# Nanobody design against a DUF4286 family protein from Bacteroidota

Target sequence: MEVKESTANEMLYNVTVSIEPSLEPDWLLWMQTIHIPEVLKTQCFSRCVLSKVNGNEPNECTYSILYWAKDQVALNHYFNTYAEELQQQHKLRYDGNFVAFRTTMDLINTILA

Starting nanobody, numbered sequentially rather than by an antibody scheme: QVQLVESGGGLVRPGGSLRLSCAASGSLGDFGLVGWYRQAPGKQRELVARIWLGGKPYYADSVKGRFTISRDNAKNAVYLQMNSLKPEDTAVYYCNAIRRENIRLEYWGQGTQVTVSS

A model of the two together, with the target as the first chain:
């Protein structure tokens, strides 16, 4: 049986955000209850994992928001159709109080224990 | 490409004041977070102060109440006013800037020496 895994074409989209620490509780609540759900409602992504980055810098509140797209077509659709509006929603709320870094990645493999 | 150039360092007696300046060759409004680090001989570099684009500052406990960070985006400059200087403030001070979005780029200046001694 040939297994041509849909995961062989999957793309990852990671957003790393550092948020001004006094805003962290508000940002976490808004991200989990409003923003990430709205990104997922676009149906361009099947999954999101939100993680806090353990850093060595004092006064650092840095997070990884990692999304799974089924293929490059879904990821392109997100960027062409939804990304600007959704990024603007975040910017309007937190402008001046965050820095962000965005990376797209080809999923090579998932290796299970 | 952005260059950061520090100035205003020097020799000062304990209790004195200095004002450090960091000039950016590009628009400072592109940087969500700017700040100052310092490194004394034989020690690791440590964060002194930083200020978000929105104006919120942070200070290390060792300098709180004595140092004030500010940014002037129109002049593309970051300042560190250092008052009540102590010998333990002796270090090379570095300007640092982190871009707002999309590309993680962190820029460092070359450093300016501050020496506090009697």
């Amino acid at each position: 049986m040939e297994v041509k895994e849909s995961t062989a074409n999957e793309m990852l989209y990671n957003v790393t955000v550092s948020i001004e620490p006094s805003l962290e509780p508000d940002w976490l609540l808004w991200m989990q209850t409003i923003h990430i759900p709205e990104v997922l409602k676009t149906q361009c992504f099947s999954r999101c994992v939100l993680s806090k980055v353990n850093g060595n810098e004092p006064n650092e509140c840095t997070y990884s928001i990692l999304y799974w797209a089924k293929d490059q077509v879904a990821l392109n659709h997100y960027f062409n159709t939804y990304a600007e509006e959704l990024q603007q929603q975040h910017k309007l709320r937190y402008d001046g109080n965050f820095v962000a870094f965005r990376t797209t990645m080809d999923l090579i493999n998932t290796i299970l224990a | 490409q952005v260059q950061l150039v520090e100035s205003g360092g020097g020799l000062v007696r304990p209790g004195g004041s200095l004002r450090l300046s960091c000039a950016a060759s590009g628009s400072l409004g592109d940087f969500g977070l700017v700040g100052w680090y310092r490194q004394a001989p034989g020690k690791q570099r440590e964060l002194v102060a930083r200020i978000w684009l929105g104006g919120k500052p942070y200070y290390a406990d060792s300098v709180k109440g004595r140092f004030t960070i500010s940014r002037d985006n129109a002049k593309n400059a970051v300042y560190l006013q250092m008052n009540s200087l102590k010998p333990e403030d002796t270090a090379v001070y570095y300007c640092n800037a982190i871009r707002r979005e999309n590309i993680r780029l962190e820029y460092w200046g070359q450093g300016t020496q501050v020496t506090v001694s009697s």

All structures and binding outcomes here are computed, not measured, and would need experimental confirmation.

## CDR3 and the neighboring loops

Trial 1 introduces G54A/I98Y, and the complex is predicted to hold about as well as before. In CDR2, A54 keeps the backbone hydrogen bond to target G96 and adds some packing there. In CDR3, Y98 rests against target V99, as isoleucine does. The extra bulk brings no net benefit, so the starting design remains the baseline.

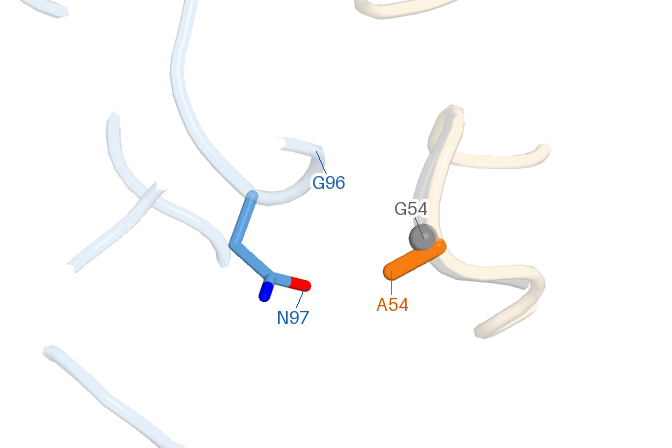
G54A beside target G96 and N97, with the old side chain gray, the new one orange and target residues blue. Throughout, dashed lines are the polar contacts of just the one model drawn; the description keeps to bonds found in a majority of the models.

In trial 2, the computed binding call for E101D is a gain. Binder E101, in CDR3, lies against target F98 and forms a salt bridge with target R102, whereas the shorter aspartate only grazes target A100 and F101. Losing these contacts does not explain the improvement. E101D joins the baseline.

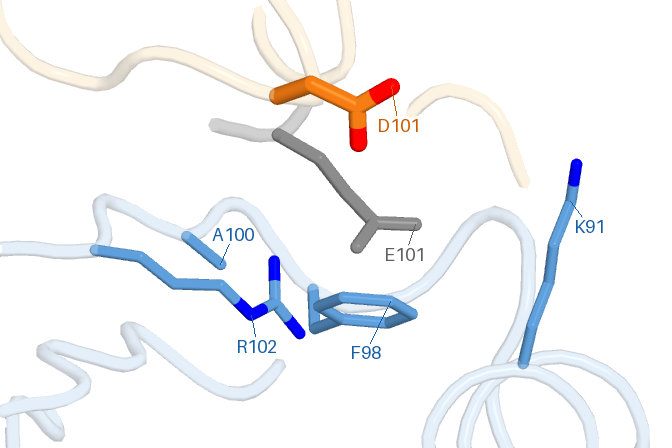
E101D with target K91, F98, A100 and R102.

Versus the baseline, G32W/D101N in trial 3 is predicted to bind far worse. Binder G32, in CDR1, just reaches target G96 and V99, and D101 has only light contacts. The variant cannot be placed reliably on the target. Tryptophan may be too large for the space, but its effect cannot be separated from the loss of charge at 101.

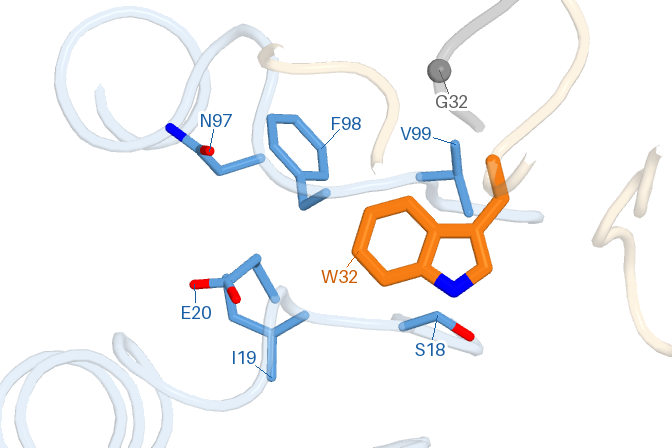
G32W with target S18 to E20 and N97 to V99.

Owing to R50I/L53N/G54I in trial 4, the modelled complex weakens greatly and has no dependable binding geometry. In the baseline, binder R50 has no consistent partner, while L53 and G54 both hydrogen-bond to target G96 through the backbone. A branched residue replacing glycine could distort this part of CDR2, and asparagine could forfeit the leucine's packing against G96.

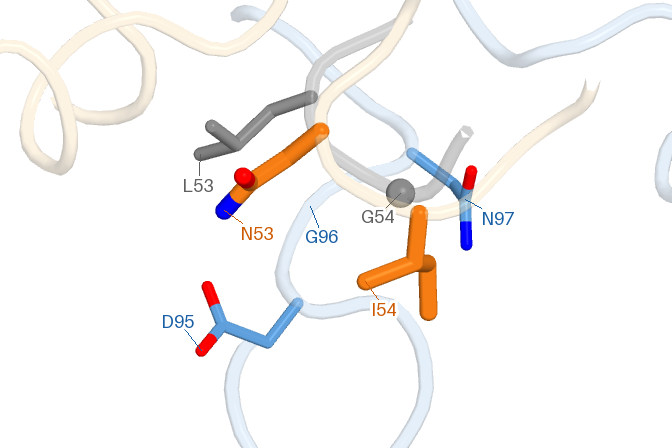
G54I and L53N beside target D95, G96 and N97.

The predicted call for N102D/I103P in trial 5 is a gain. Binder D102 keeps the asparagine's backbone hydrogen bond to target A100 and its contact with target F101. Proline, which has no backbone NH, gives up the isoleucine's bond to A100 and its contact with target T16, lying instead across target V99, A100 and F101. Its ring may suit this nonpolar strand, although the gain could also come from D102. Both substitutions are carried forward.

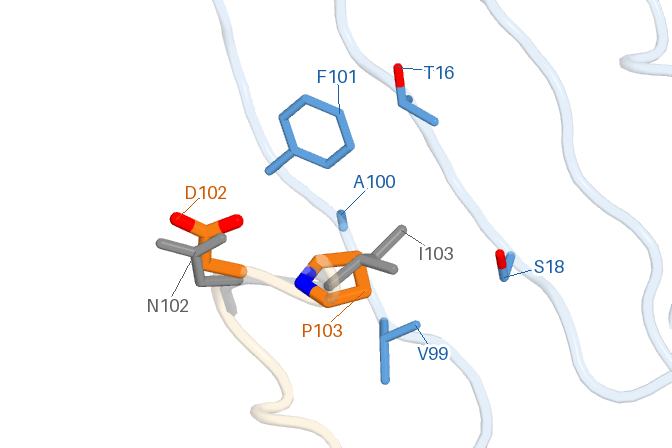
I103P and N102D with target T16, V99, A100 and F101.

Versus this baseline, the reversal D101E in trial 6 is expected to bind worse. The salt bridge to target R102 returns and binder W52 and I98 pick up contacts, but binder P103 loses its packing against target V99. The longer side chain may shift how CDR3 sits on the strand. As in trial 2, the design without the salt bridge is favored, and D101 stays.

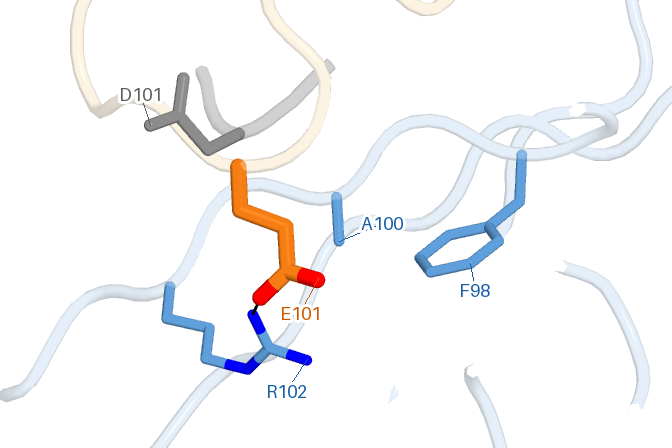
D101E with target F98, A100 and R102.

## The CDR2 face and its surroundings

Owing to W52Q in trial 7, the complex is predicted to weaken sharply. Binder W52 spans two stretches of the target, S18 to E20 and N97 to F98. With glutamine, no trustworthy placement emerges. This single substitution suggests that a flexible polar side chain cannot replace the broad indole ring.

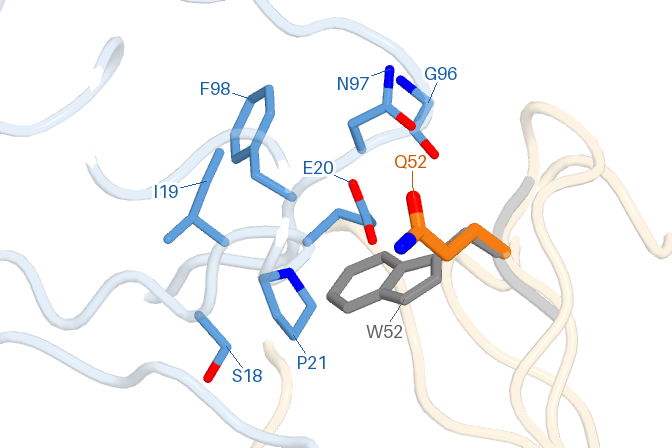
W52Q laid onto the earlier design's pose, with target S18 to P21, N97 and F98.

For W52S/R99Q in trial 8, the computed call is a large loss, and the binding geometry is again uncertain. Binder R99 only brushes target V99, while serine is much too small to cover the surface under W52. Losing the ring is the likelier cause given trial 7, although R99Q is not tested alone.

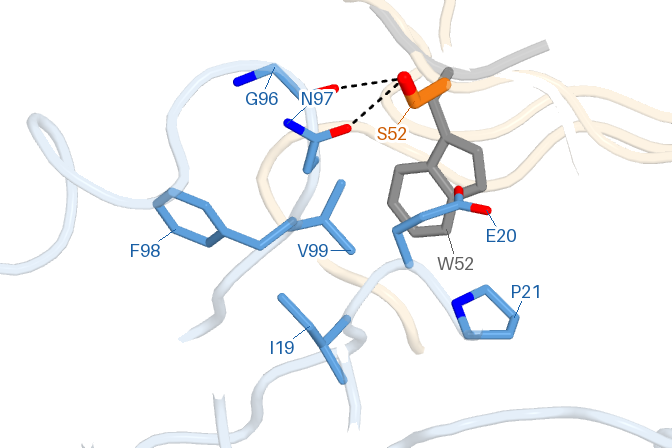
W52S with target I19 to P21 and G96 to V99.

Versus the baseline, K56F/R99Y/D101L in trial 9 is predicted to bind far worse. Three charged binder residues become largely hydrophobic, including K56, which lies against target E20. Phenylalanine is plausibly a poorer neighbor for that acid, but with no reliable structure for the variant, the cause stays unresolved.

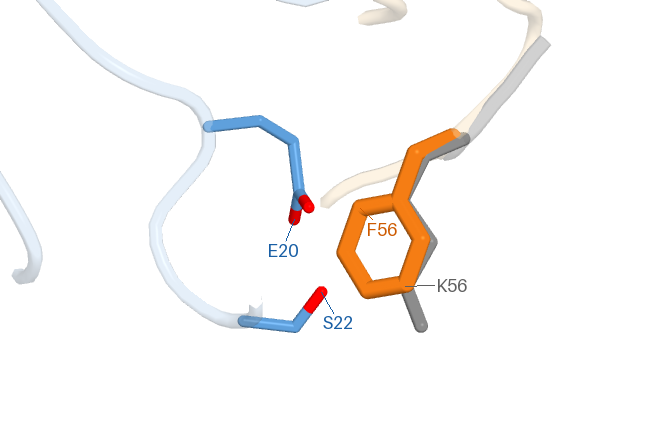
K56F beside target E20 and S22.

Owing to Y58R/P103E in trial 10, the modelled complex weakens greatly. Binder R58 retains the tyrosine's contact with target N59 and adds hydrogen bonds to the backbone of target P58 and N59. In CDR3, however, E103 only skims target F101 and R102, and binder R104 loses its packing against F101. A charge at 103 probably suits the nonpolar strand poorly. The new contacts, including a salt bridge from binder D101 to target R102, do not compensate.

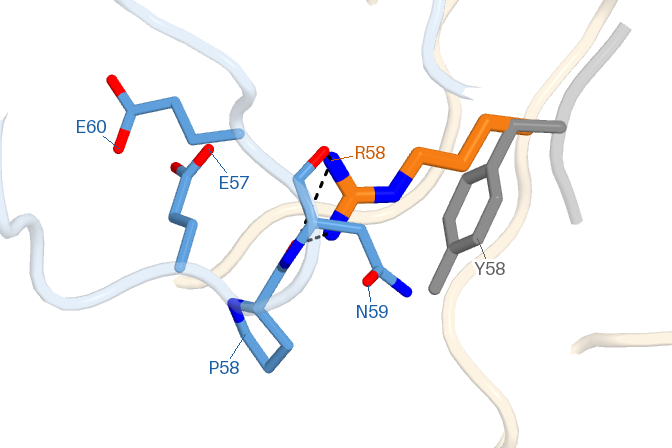
Y58R beside the target loop from E57 to E60.

The predicted call for G32D/R50S/Y58I in trial 11 is a large loss. Binder S50 gains a hydrogen bond to target N59, and I58 keeps the tyrosine's contact there. Binder D32 bonds to the backbone of target G96 and makes more contact than glycine, but it also sits close to target D95. Repulsion between the two acids may outweigh the added contacts, though no substitution is isolated here.

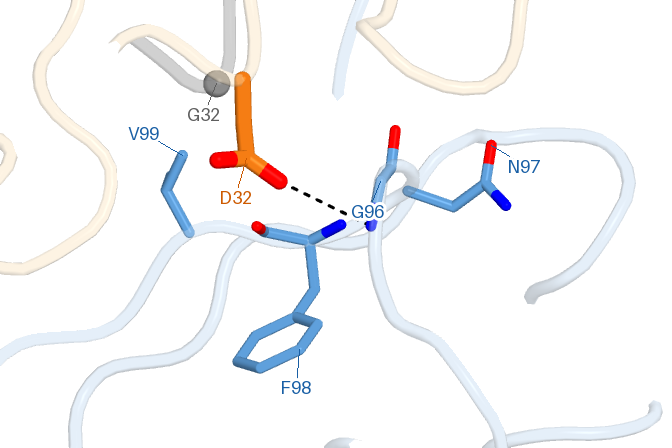
G32D with target G96, N97, F98 and V99.

Versus the baseline, W52L in trial 12 is expected to bind far worse. Leucine preserves hydrophobic character, yet the variant has no convincing position on the target. The patch around target I19 and F98 seems to need the size and flat shape of tryptophan as well.

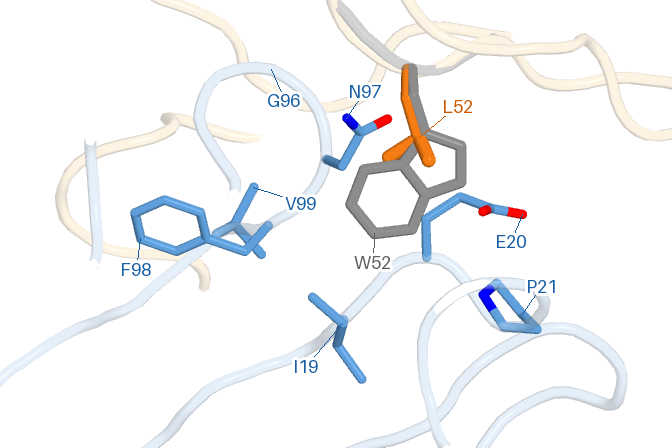
W52L laid onto the earlier design's pose, with target I19 to P21 and G96 to V99.

## The target loop and strand from D95 to F101

Owing to G32S/R100F/D102F in trial 13, the complex is predicted to weaken severely, leaving the binder's placement unclear. In the baseline, binder R100 and D102 both hydrogen-bond to the backbone of target A100, and R100 forms a salt bridge with target D95. Phenylalanine cannot make that bridge, and two new rings may disturb the backbone pairing. Serine at the lightly contacting position 32 could also contribute.

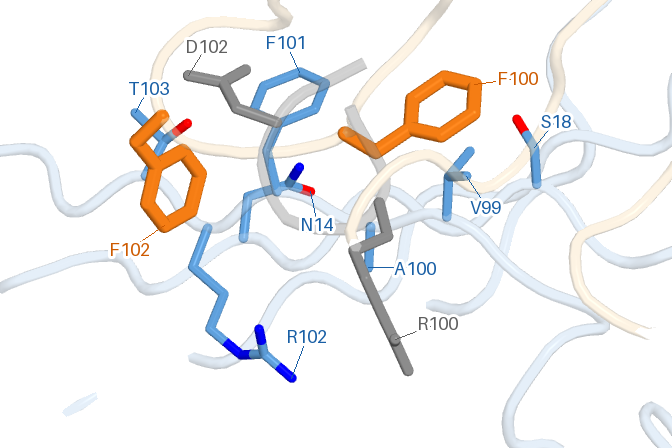
R100F and D102F laid onto the earlier design's pose, with target N14, S18 and V99 to T103.

For R100K/R104K in trial 14, the computed call is a loss. Binder K100 keeps the backbone bond to target A100 but loses the salt bridge to target D95, while staying near the like charge of target K91. Binder K104 hardly reaches target F101, against which the arginine packs. Charge is conserved, so arginine's reach and flat guanidinium group probably matter at one or both positions.

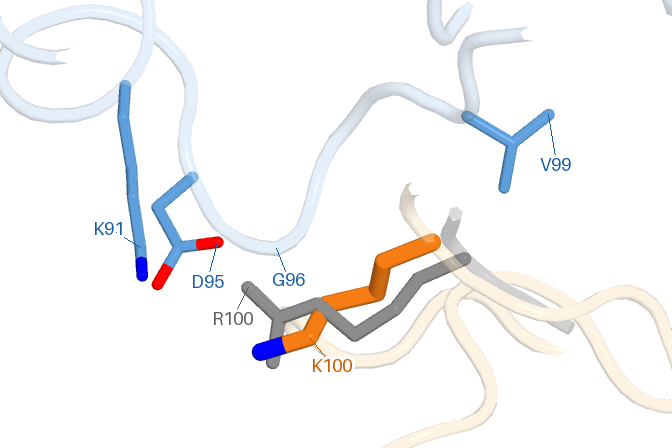
R100K with target K91, D95, G96 and V99.

Versus the baseline, G29L/L33I/G54S in trial 15 is predicted to bind better. Binder S54 keeps the backbone bond to target G96, packs against it and adds a hydrogen bond to target N97. In CDR1, I33 settles against target V99, which leucine only grazes, while position 29 has no consistent contact before or after. The closer fit at 33 and the new bond at 54 are both plausible contributors. All three substitutions enter the baseline.

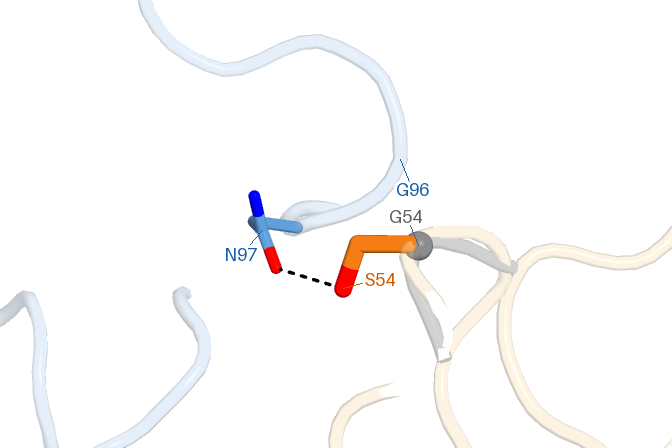
G54S beside target G96 and N97.

With the reversal P103I in trial 16, the modelled complex holds about as well as before. Isoleucine covers target V99, A100 and F101 as proline does, and regains both the contact with target T16 and the backbone bond to A100. The tie hints that N102D matters in trial 5, although the surrounding sequence now differs. The baseline keeps P103.

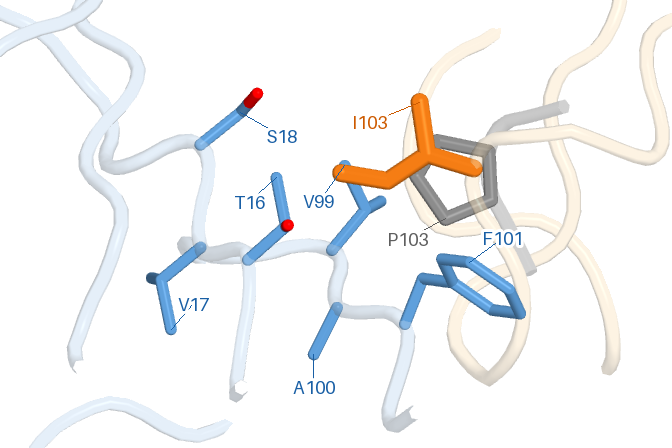
P103I with target T16 to S18 and V99 to F101.

The predicted call for R99M/P103V in trial 17 is a loss. Binder M99, like arginine, makes only glancing contact with target V99. Binder V103 loses the proline's packing along the strand and merely brushes target F101 and R102. That looser fit is the likelier cause, though the paired substitution leaves it uncertain. A new hydrogen bond from binder W52 to target N59 does not make up the difference.

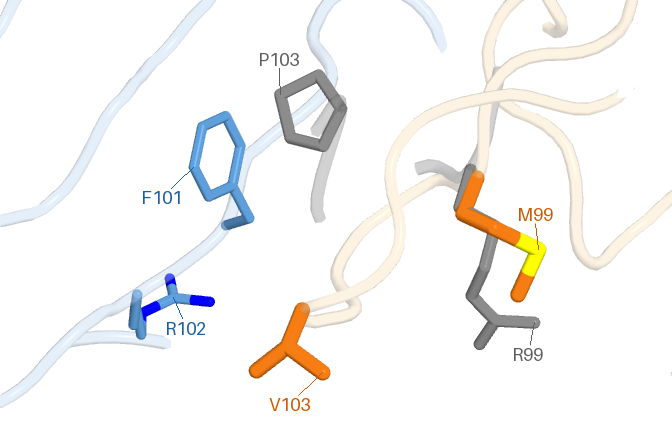
P103V and R99M near target F101 and R102, with the old binder laid onto the new pose.

## The whole interface

The best design is the one from trial 15, which carries G29L/L33I/G54S/E101D/N102D/I103P. It is predicted to bind far better than the starting nanobody, and its interface is modelled with confidence.

Final sequence: QVQLVESGGGLVRPGGSLRLSCAASGSLLDFGIVGWYRQAPGKQRELVARIWLSGKPYYADSVKGRFTISRDNAKNAVYLQMNSLKPEDTAVYYCNAIRRDDPRLEYWGQGTQVTVSS

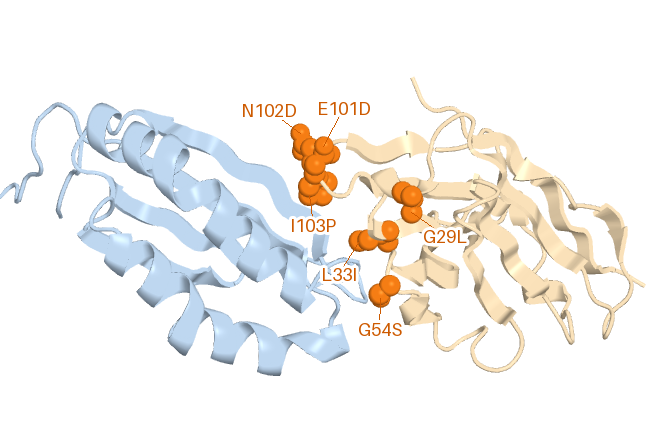
The final complex, with the target pale blue, the binder pale orange and side chains that differ from the start as orange spheres.

In CDR2, the predictions favor tryptophan at binder position 52, covering target I19 to P21, N97 and F98. Beside it, L53 and a small residue at 54 hold the backbone of target G96, with serine also reaching target N97. Binder K56 meets target E20, while R50, Y58 and framework Y37 engage the target loop from E57 to N59, although none of these four is tested alone.

Along the target strand from V99 to F101, the predictions favor backbone pairing and close nonpolar packing, with proline or isoleucine at binder position 103 and, less certainly, isoleucine at 33. They also favor keeping the binder arginines at 100 and 104, which reach target D95 and F101 respectively. Aspartate is preferred to glutamate at binder position 101, and aspartate at 102 belongs to a favorable pair.

The clearest change to avoid is replacing binder W52 with a smaller side chain, whether polar or aliphatic. Combined substitutions also argue against a bulky or acidic residue at 32, a branched one at 54 and an acid at 103. On this target, an extra hydrogen bond or salt bridge does not by itself mean stronger predicted binding, particularly when packing along the strand is lost.